# Sequence edits in a minibinder for a Streptomyces LexA-domain protein

The target was a LexA repressor DNA-binding domain-containing protein from Streptomyces.

Target sequence: MGRYREYLTERQEQILRHIRMAITGQGDAPTVAELAAAMGMQPSSLHYQLRELETKGAIVREPHRHRGIRLA

Starting binder sequence: MPLTPDDLAYPEFMQFVAEFPATPDDAELNLEGKSREELERMLAFKRRMAREHARRLGDGIPEARALKAELEEHIRLLEEALA

The two are predicted to dock like this:
């Protein structure tokens, strides 16, 4: 994982771990739907957390790609 | 990688989500300590969002379907709390 500028919550660390596992295991980022299912999270909660992670510099998102999440 | 049909549908979904930003209370549907007036405002917001979802988004991607299901459940819970 890359270096982060702010504290991550436990939930945010778990989300990053799942993103890393998907990239390592399948060679591509998870979709938001796949990630929500893996985390057992409601869609709105995951979207909020992904926005927070992006603000903290932990991820980058390509807004025009379904699999656009990348680790910073 | 080439764009898939889901890639083509995804930008409109992201635009929709950006127009209806969730606060932590909205995202988790936190009803604790809310006045009746606050619950009514939350319900009105969820109902408006659900109408716009139905008008603008299809069944095309799993994310849109999942958000629709969440909105329906949140509306049901808010209606119960206000009953």
């Amino acid at each position: 994982m890359g270096r982060y500028r702010e504290y991550l919550t436990e939930r945010q660390e778990q989300i990053l771990r799942h993103i890393r596992m998907a990239i390592t295991g399948q060679g591509d980022a998870p979709t938001v739907a796949e990630l929500a299912a893996a985390m057992g999270m409601q869609p709105s909660s995951l979207h909020y957390q992904l926005r927070e992670l992006e603000t903290k510099g932990a991820i980058v998102r390509e807004p025009h790609r379904h699999r656009g999440i990348r680790l910073a | 990688m080439p764009l898939t049909p889901d890639d083509l549908a995804y930008p409109e979904f992201m635009q929709f989500v950006a127009e209806f930003p969730a606060t932590p209370d909205d995202a988790e549907l936190n009803l604790e300590g809310k006045s009746r007036e606050e619950l009514e405002r939350m319900l009105a917001f969820k109902r408006r969002m659900a109408r716009e979802h139905a008008r603008r988004l299809g069944d095309g991607i799993p994310e849109a379907r999942a958000l629709k299901a969440e909105l329906e459940e949140h509306i049901r819970l808010l209606e119960e709390a206000l009953a």

All structures and binding outcomes described here were predicted by computation, and none was measured.

1. With phenylalanine in place of Tyr10 and glycine in place of Leu29, the binder was predicted to bind far more weakly than the starting sequence. Tyr10, in helix 1, had hydrogen-bonded to target Arg61 and rested against Arg65 and His66, while loop residue Leu29 had no consistent target contact. No reliable complex emerged. Losing the hydroxyl or loosening the loop could have been responsible.

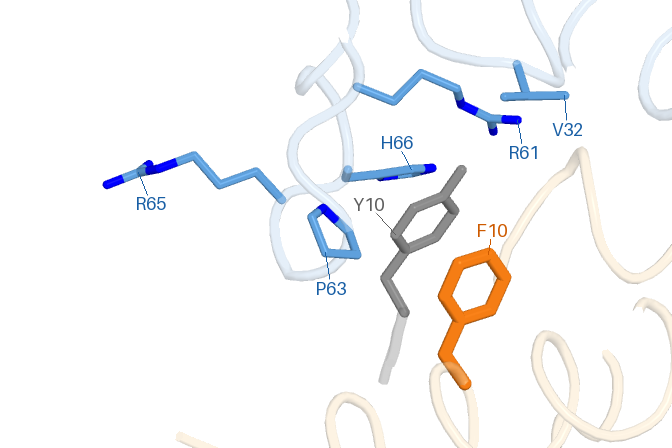
Phenylalanine (orange) in place of Tyr10 (gray), overlaid on the earlier pose, with target Arg61, Arg65 and His66 (blue). Only one of the repeated predictions is pictured each time, with dashes for its possible hydrogen bonds; the discussion ignores those that don't recur across predictions.

2. Glutamine in place of Ala27 gave a design predicted to bind more weakly. This helix 2 alanine had fitted against target Ser44, its backbone hydrogen-bonded to target Ser45. The variant could not be placed with confidence, perhaps because glutamine needed more room.

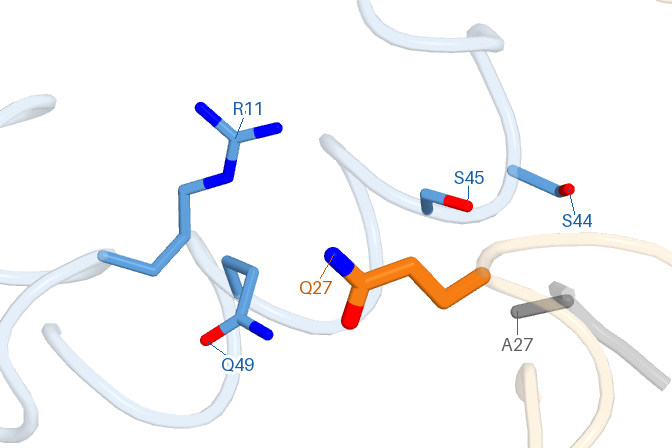
Glutamine in place of Ala27, with target Ser44 and Ser45.

3. The design with proline in place of Met1 was predicted to bind more tightly and became the parent sequence, the basis for subsequent edits and comparisons. Both terminal residues hydrogen-bonded to target Arg65 through the backbone, so the contacts did not explain the gain. Proline may have stiffened the chain end.

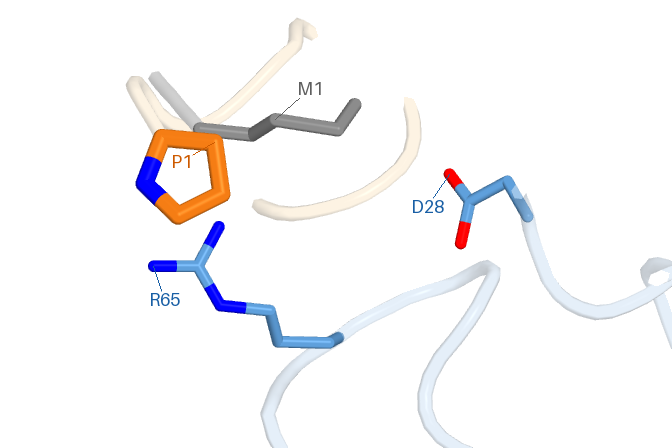
Proline in place of Met1, with target Asp28 and Arg65.

4. Arginine in place of Ala66 was predicted to make the design bind far more weakly. The alanine, in helix 4, had only grazed target Pro43. A long, charged side chain may have crowded this spot, although there was no dependable model of the complex to confirm it.

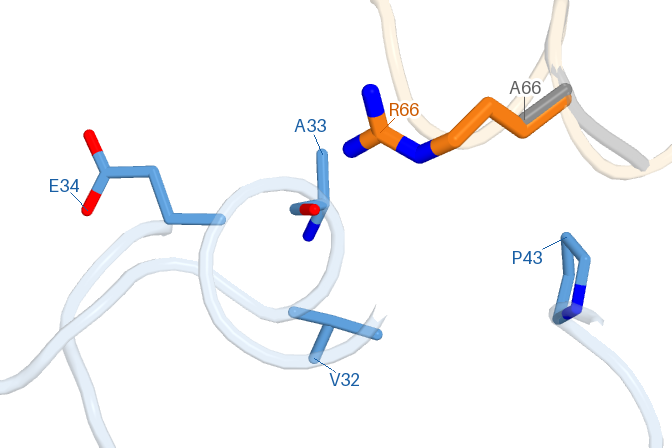
Arginine in place of Ala66, overlaid on the earlier pose, with target Val32, Ala33 and Pro43.

5. With arginine in place of Glu28, the design was predicted to bind much more weakly. In the parent sequence, this helix 2 glutamate formed a salt bridge with target Arg11. Reversing the charge probably turned attraction into repulsion, though the variant's placement was uncertain.

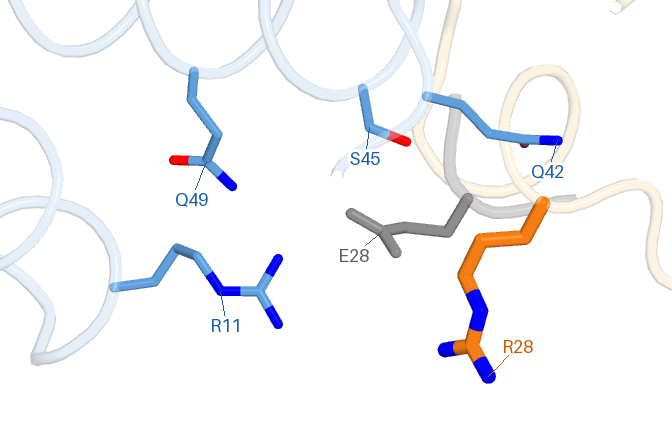
Arginine in place of Glu28, with target Arg11 and Ser45.

6. A design carrying threonine in place of Asp6 was predicted to bind more weakly. Either residue lay against target His66 from helix 1, leaving no clear local explanation. Farther away, binder Glu28 lost its salt bridge to target Arg11 and binder Glu70 its packing against target Pro43, suggesting a shift in how the binder sat.

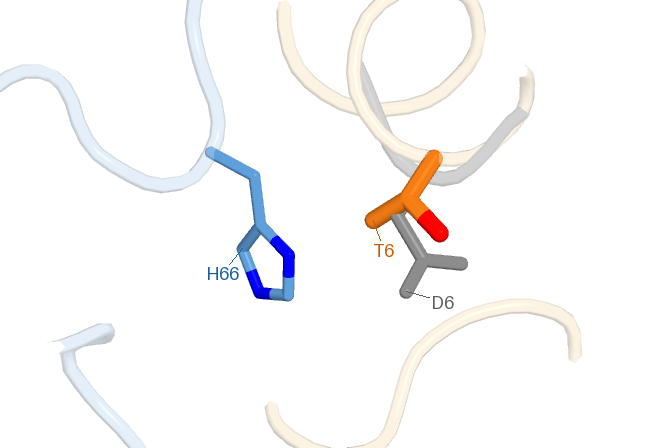
Threonine in place of Asp6, with target His66.

7. Serine in place of Tyr10, together with histidine in place of Glu70, yielded a design predicted to bind far more weakly. Serine removed the ring that had met target Arg65 and His66. Histidine replaced a helix 4 carboxylate that had hydrogen-bonded to the backbone and side chain of target Ser44. No convincing bound arrangement remained, and either edit could have been responsible.

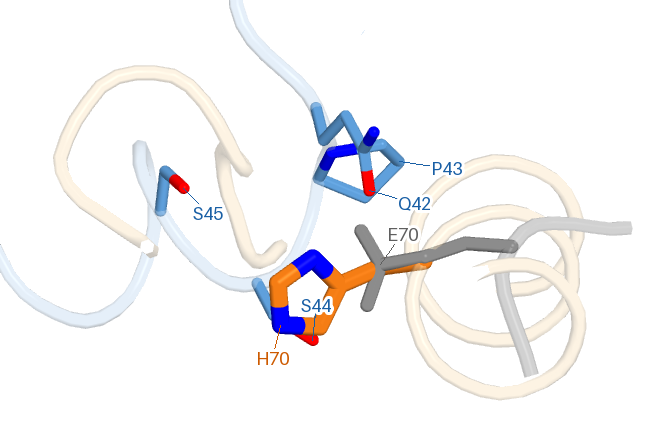
Histidine in place of Glu70, overlaid on the earlier pose, with target Pro43 and Ser44.

8. Threonine in place of Glu70, made alone, was predicted to leave the design binding far more weakly. Glutamate had lain against target Pro43 and Ser44 while hydrogen-bonding to the serine. The new complex was poorly defined, but threonine, like histidine, presumably could not substitute for a carboxylate on a long, flexible arm.

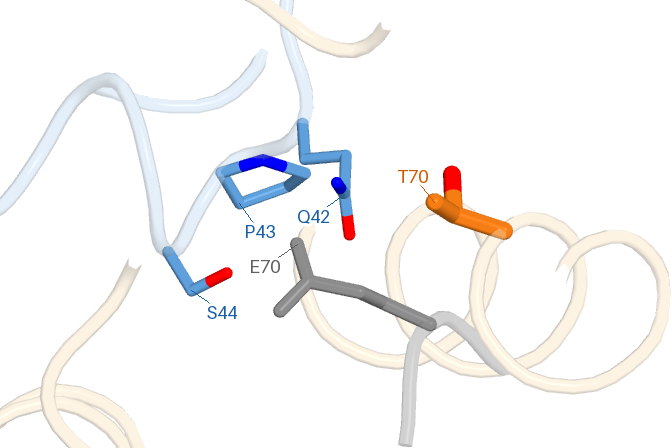
Threonine in place of Glu70, with target Gln42, Pro43 and Ser44.

9. With tyrosine in place of Phe13, the design was predicted to bind more tightly, and it became the parent sequence. The helix 1 ring still leaned on target His47, and the residue now hydrogen-bonded to it as well. The added hydroxyl probably helped by supplying a polar contact without sacrificing packing. Binder Leu67 also gained contact with target Pro43.

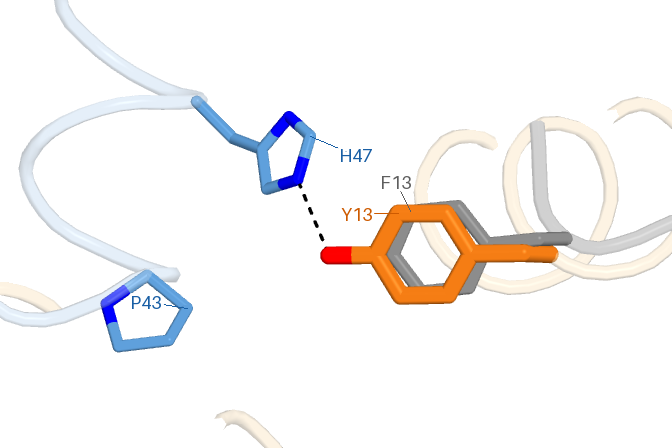
Tyrosine in place of Phe13, with target Pro43 and His47.

10. Methionine in place of Asp6 and leucine in place of Asp7 left predicted binding about the same, and neither helix 1 edit was kept. Methionine still touched target His66, but leucine gave up aspartate's salt bridge to target Arg65 and hydrogen bond to the His66 backbone. Binder Pro1 lost its bond to target Arg65, and binder Glu63 lost some contact with target Val32 and His66. The contacts did not explain why these losses were tolerated.

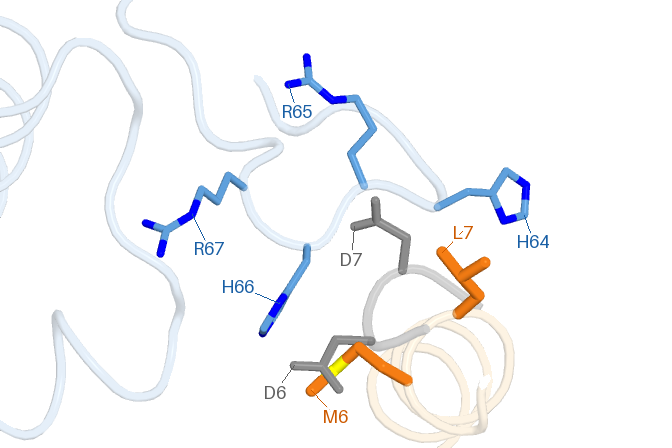
Methionine in place of Asp6 and leucine in place of Asp7, with target Arg65 and His66.

11. The design combining glutamate in place of Pro1 with leucine in place of Val17 was predicted to bind more weakly. The terminal backbone bond to target Arg65 persisted, as did packing from position 17, in helix 1, against target His47. Binder Pro2 and Asp7 even gained contacts with target Arg65, so the interface offered no evident reason for the decline.

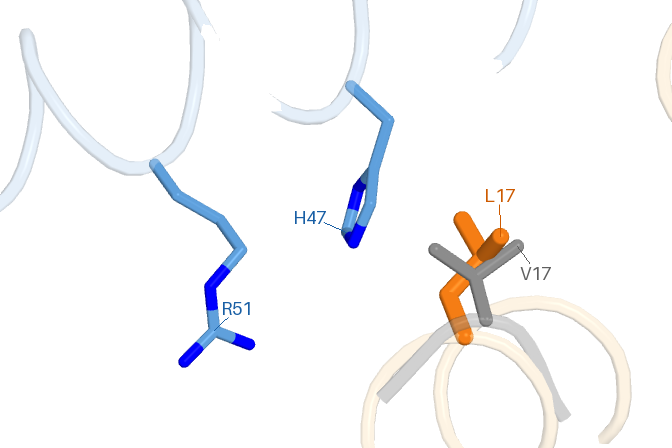
Leucine in place of Val17, with target His47 and Arg51.

12. Glutamine in place of Pro11 and glutamate in place of Met14 gave a design predicted to bind more tightly, and both helix 1 edits entered the parent sequence. Glutamine kept proline's packing against target His64 and added a hydrogen bond to it. Glutamate exchanged methionine's contact with target His47 for a salt bridge to target Arg61. Binder Pro2 and Asp7 gained contacts with target Arg65, as did binder Leu3 with target His64. Polar partners appeared to suit this arginine- and histidine-rich stretch, though neither edit was made alone.

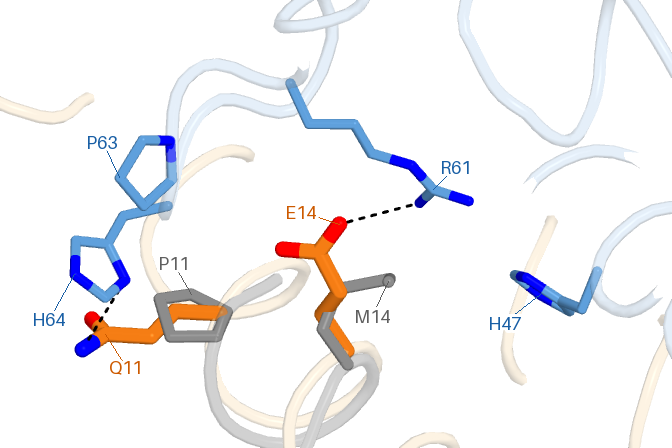
Glutamine in place of Pro11 and glutamate in place of Met14, with target His47, Arg61 and His64.

13. With leucine in place of Val17 as its only edit, the design was predicted to bind about as tightly as the parent sequence, which was retained. Leucine still met target His47, although binder Tyr13 lost its hydrogen bond and packing there. This pointed to the position 1 edit as the likelier liability in design 11, though the parent sequences differed.

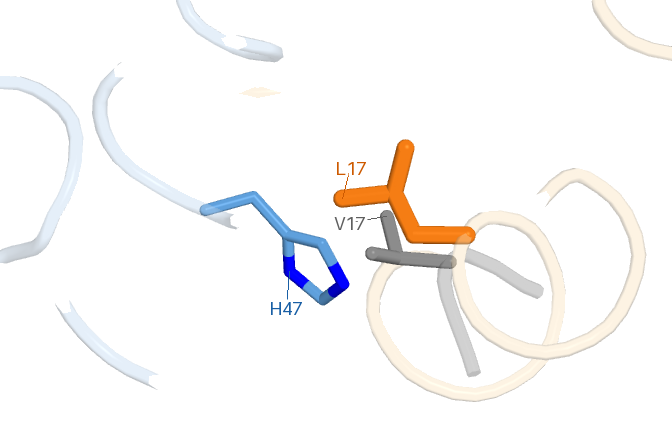
Leucine in place of Val17, with target His47.

14. Aspartate in place of Glu28 made little difference to predicted binding and was not carried forward. The shorter side chain preserved both the negative charge and the hydrogen bond to target Ser45, suggesting that either acid could serve.

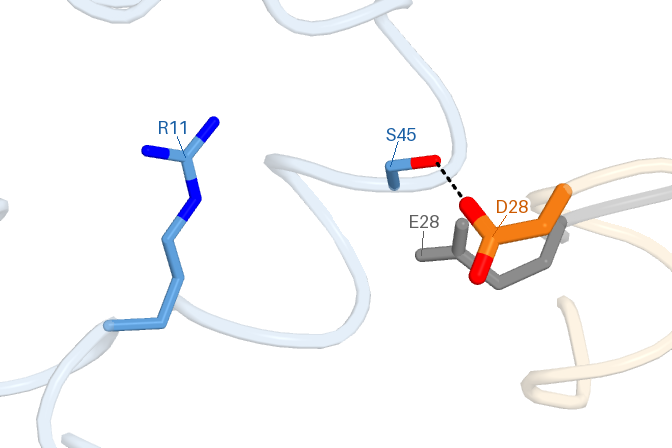
Aspartate in place of Glu28, with target Arg11 and Ser45.

15. A design with lysine in place of Glu14 was predicted to bind more weakly. The salt bridge to target Arg61 gave way to a close approach of positive charges. The likely repulsion supported a preference for an acid here.

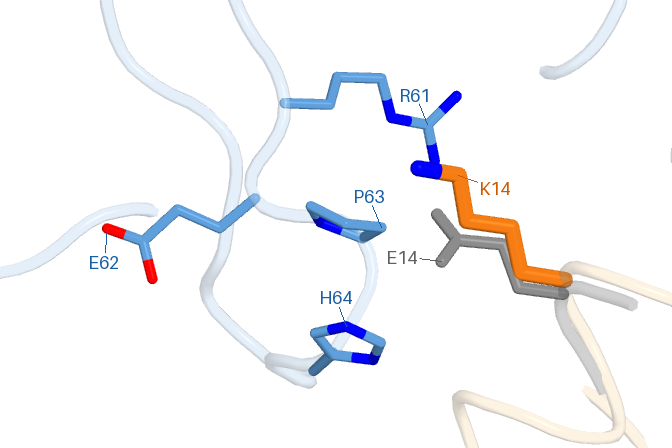
Lysine in place of Glu14, with target Arg61 and His64.

16. With asparagine in place of Glu28 and isoleucine in place of Pro62, the design was predicted to bind far more weakly. Glu28 had hydrogen-bonded to target Ser45, while Pro62, in helix 4, had just brushed target Ala33. No trustworthy complex was obtained. The cause could have been the lost charge, altered helix geometry or both.

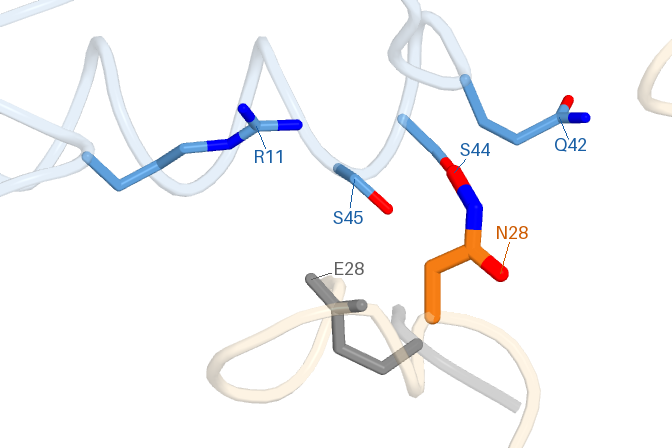
Asparagine in place of Glu28, with target Arg11, Ser44 and Ser45.

17. Valine in place of Ile61 left predicted binding essentially unchanged, and the parent sequence stood. The smaller loop residue still reached target His66. Binder Asp6 and Glu14 gained hydrogen bonds to target His66 and His64, respectively, perhaps offsetting the packing lost between binder Tyr10 and target Val32.

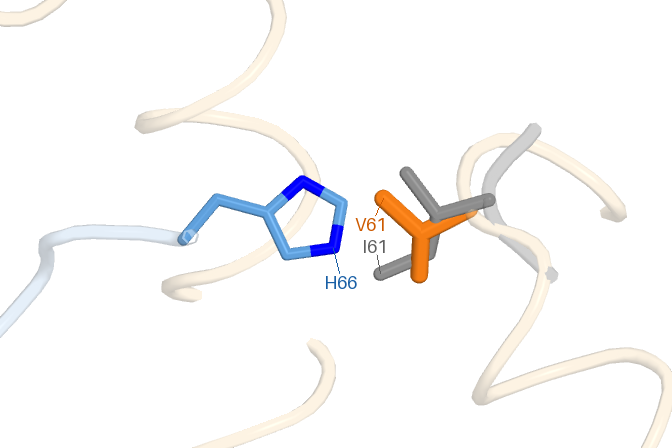
Valine in place of Ile61, with target His66.

Design 12 was the best overall, carrying proline in place of Met1, glutamine in place of Pro11, tyrosine in place of Phe13 and glutamate in place of Met14. It was predicted to bind far more tightly than the starting binder, with a confidently modelled interface.

Final binder sequence: PPLTPDDLAYQEYEQFVAEFPATPDDAELNLEGKSREELERMLAFKRRMAREHARRLGDGIPEARALKAELEEHIRLLEEALA

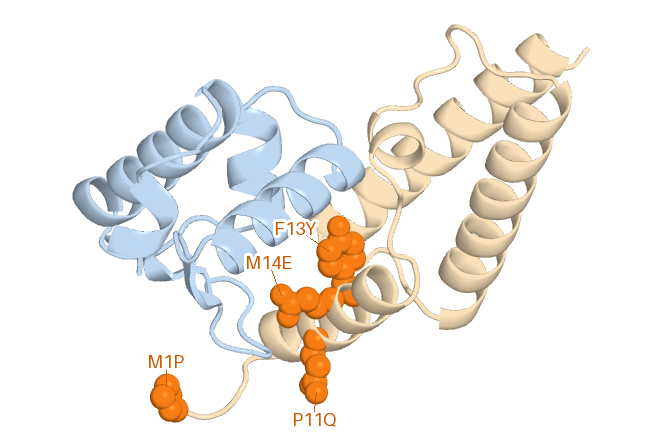
The final complex, with the target pale blue, the binder pale orange and side chains that differ from the start as orange spheres.

The predictions favored a binder whose helix 1 combined packing with polar contacts: an acid at position 14 facing target Arg61, tyrosine at 13 against target His47 and, on the evidence of paired edits only, glutamine at 11 beside target His64 and tyrosine at 10 against target Arg65 and His66. Elsewhere they favored proline at 1, glutamate at 70 for target Ser44, and either acid at 28 near target Ser45 and Arg11. Similar aliphatic residues were interchangeable at 17 and 61. Binder Glu63 and His74 also hydrogen-bonded to the target but were never varied. The edits to avoid, by these predictions, were positive charges at 14 or 28, long side chains replacing the alanines at 27 or 66, threonine at 6, and loss of the carboxylate at 70.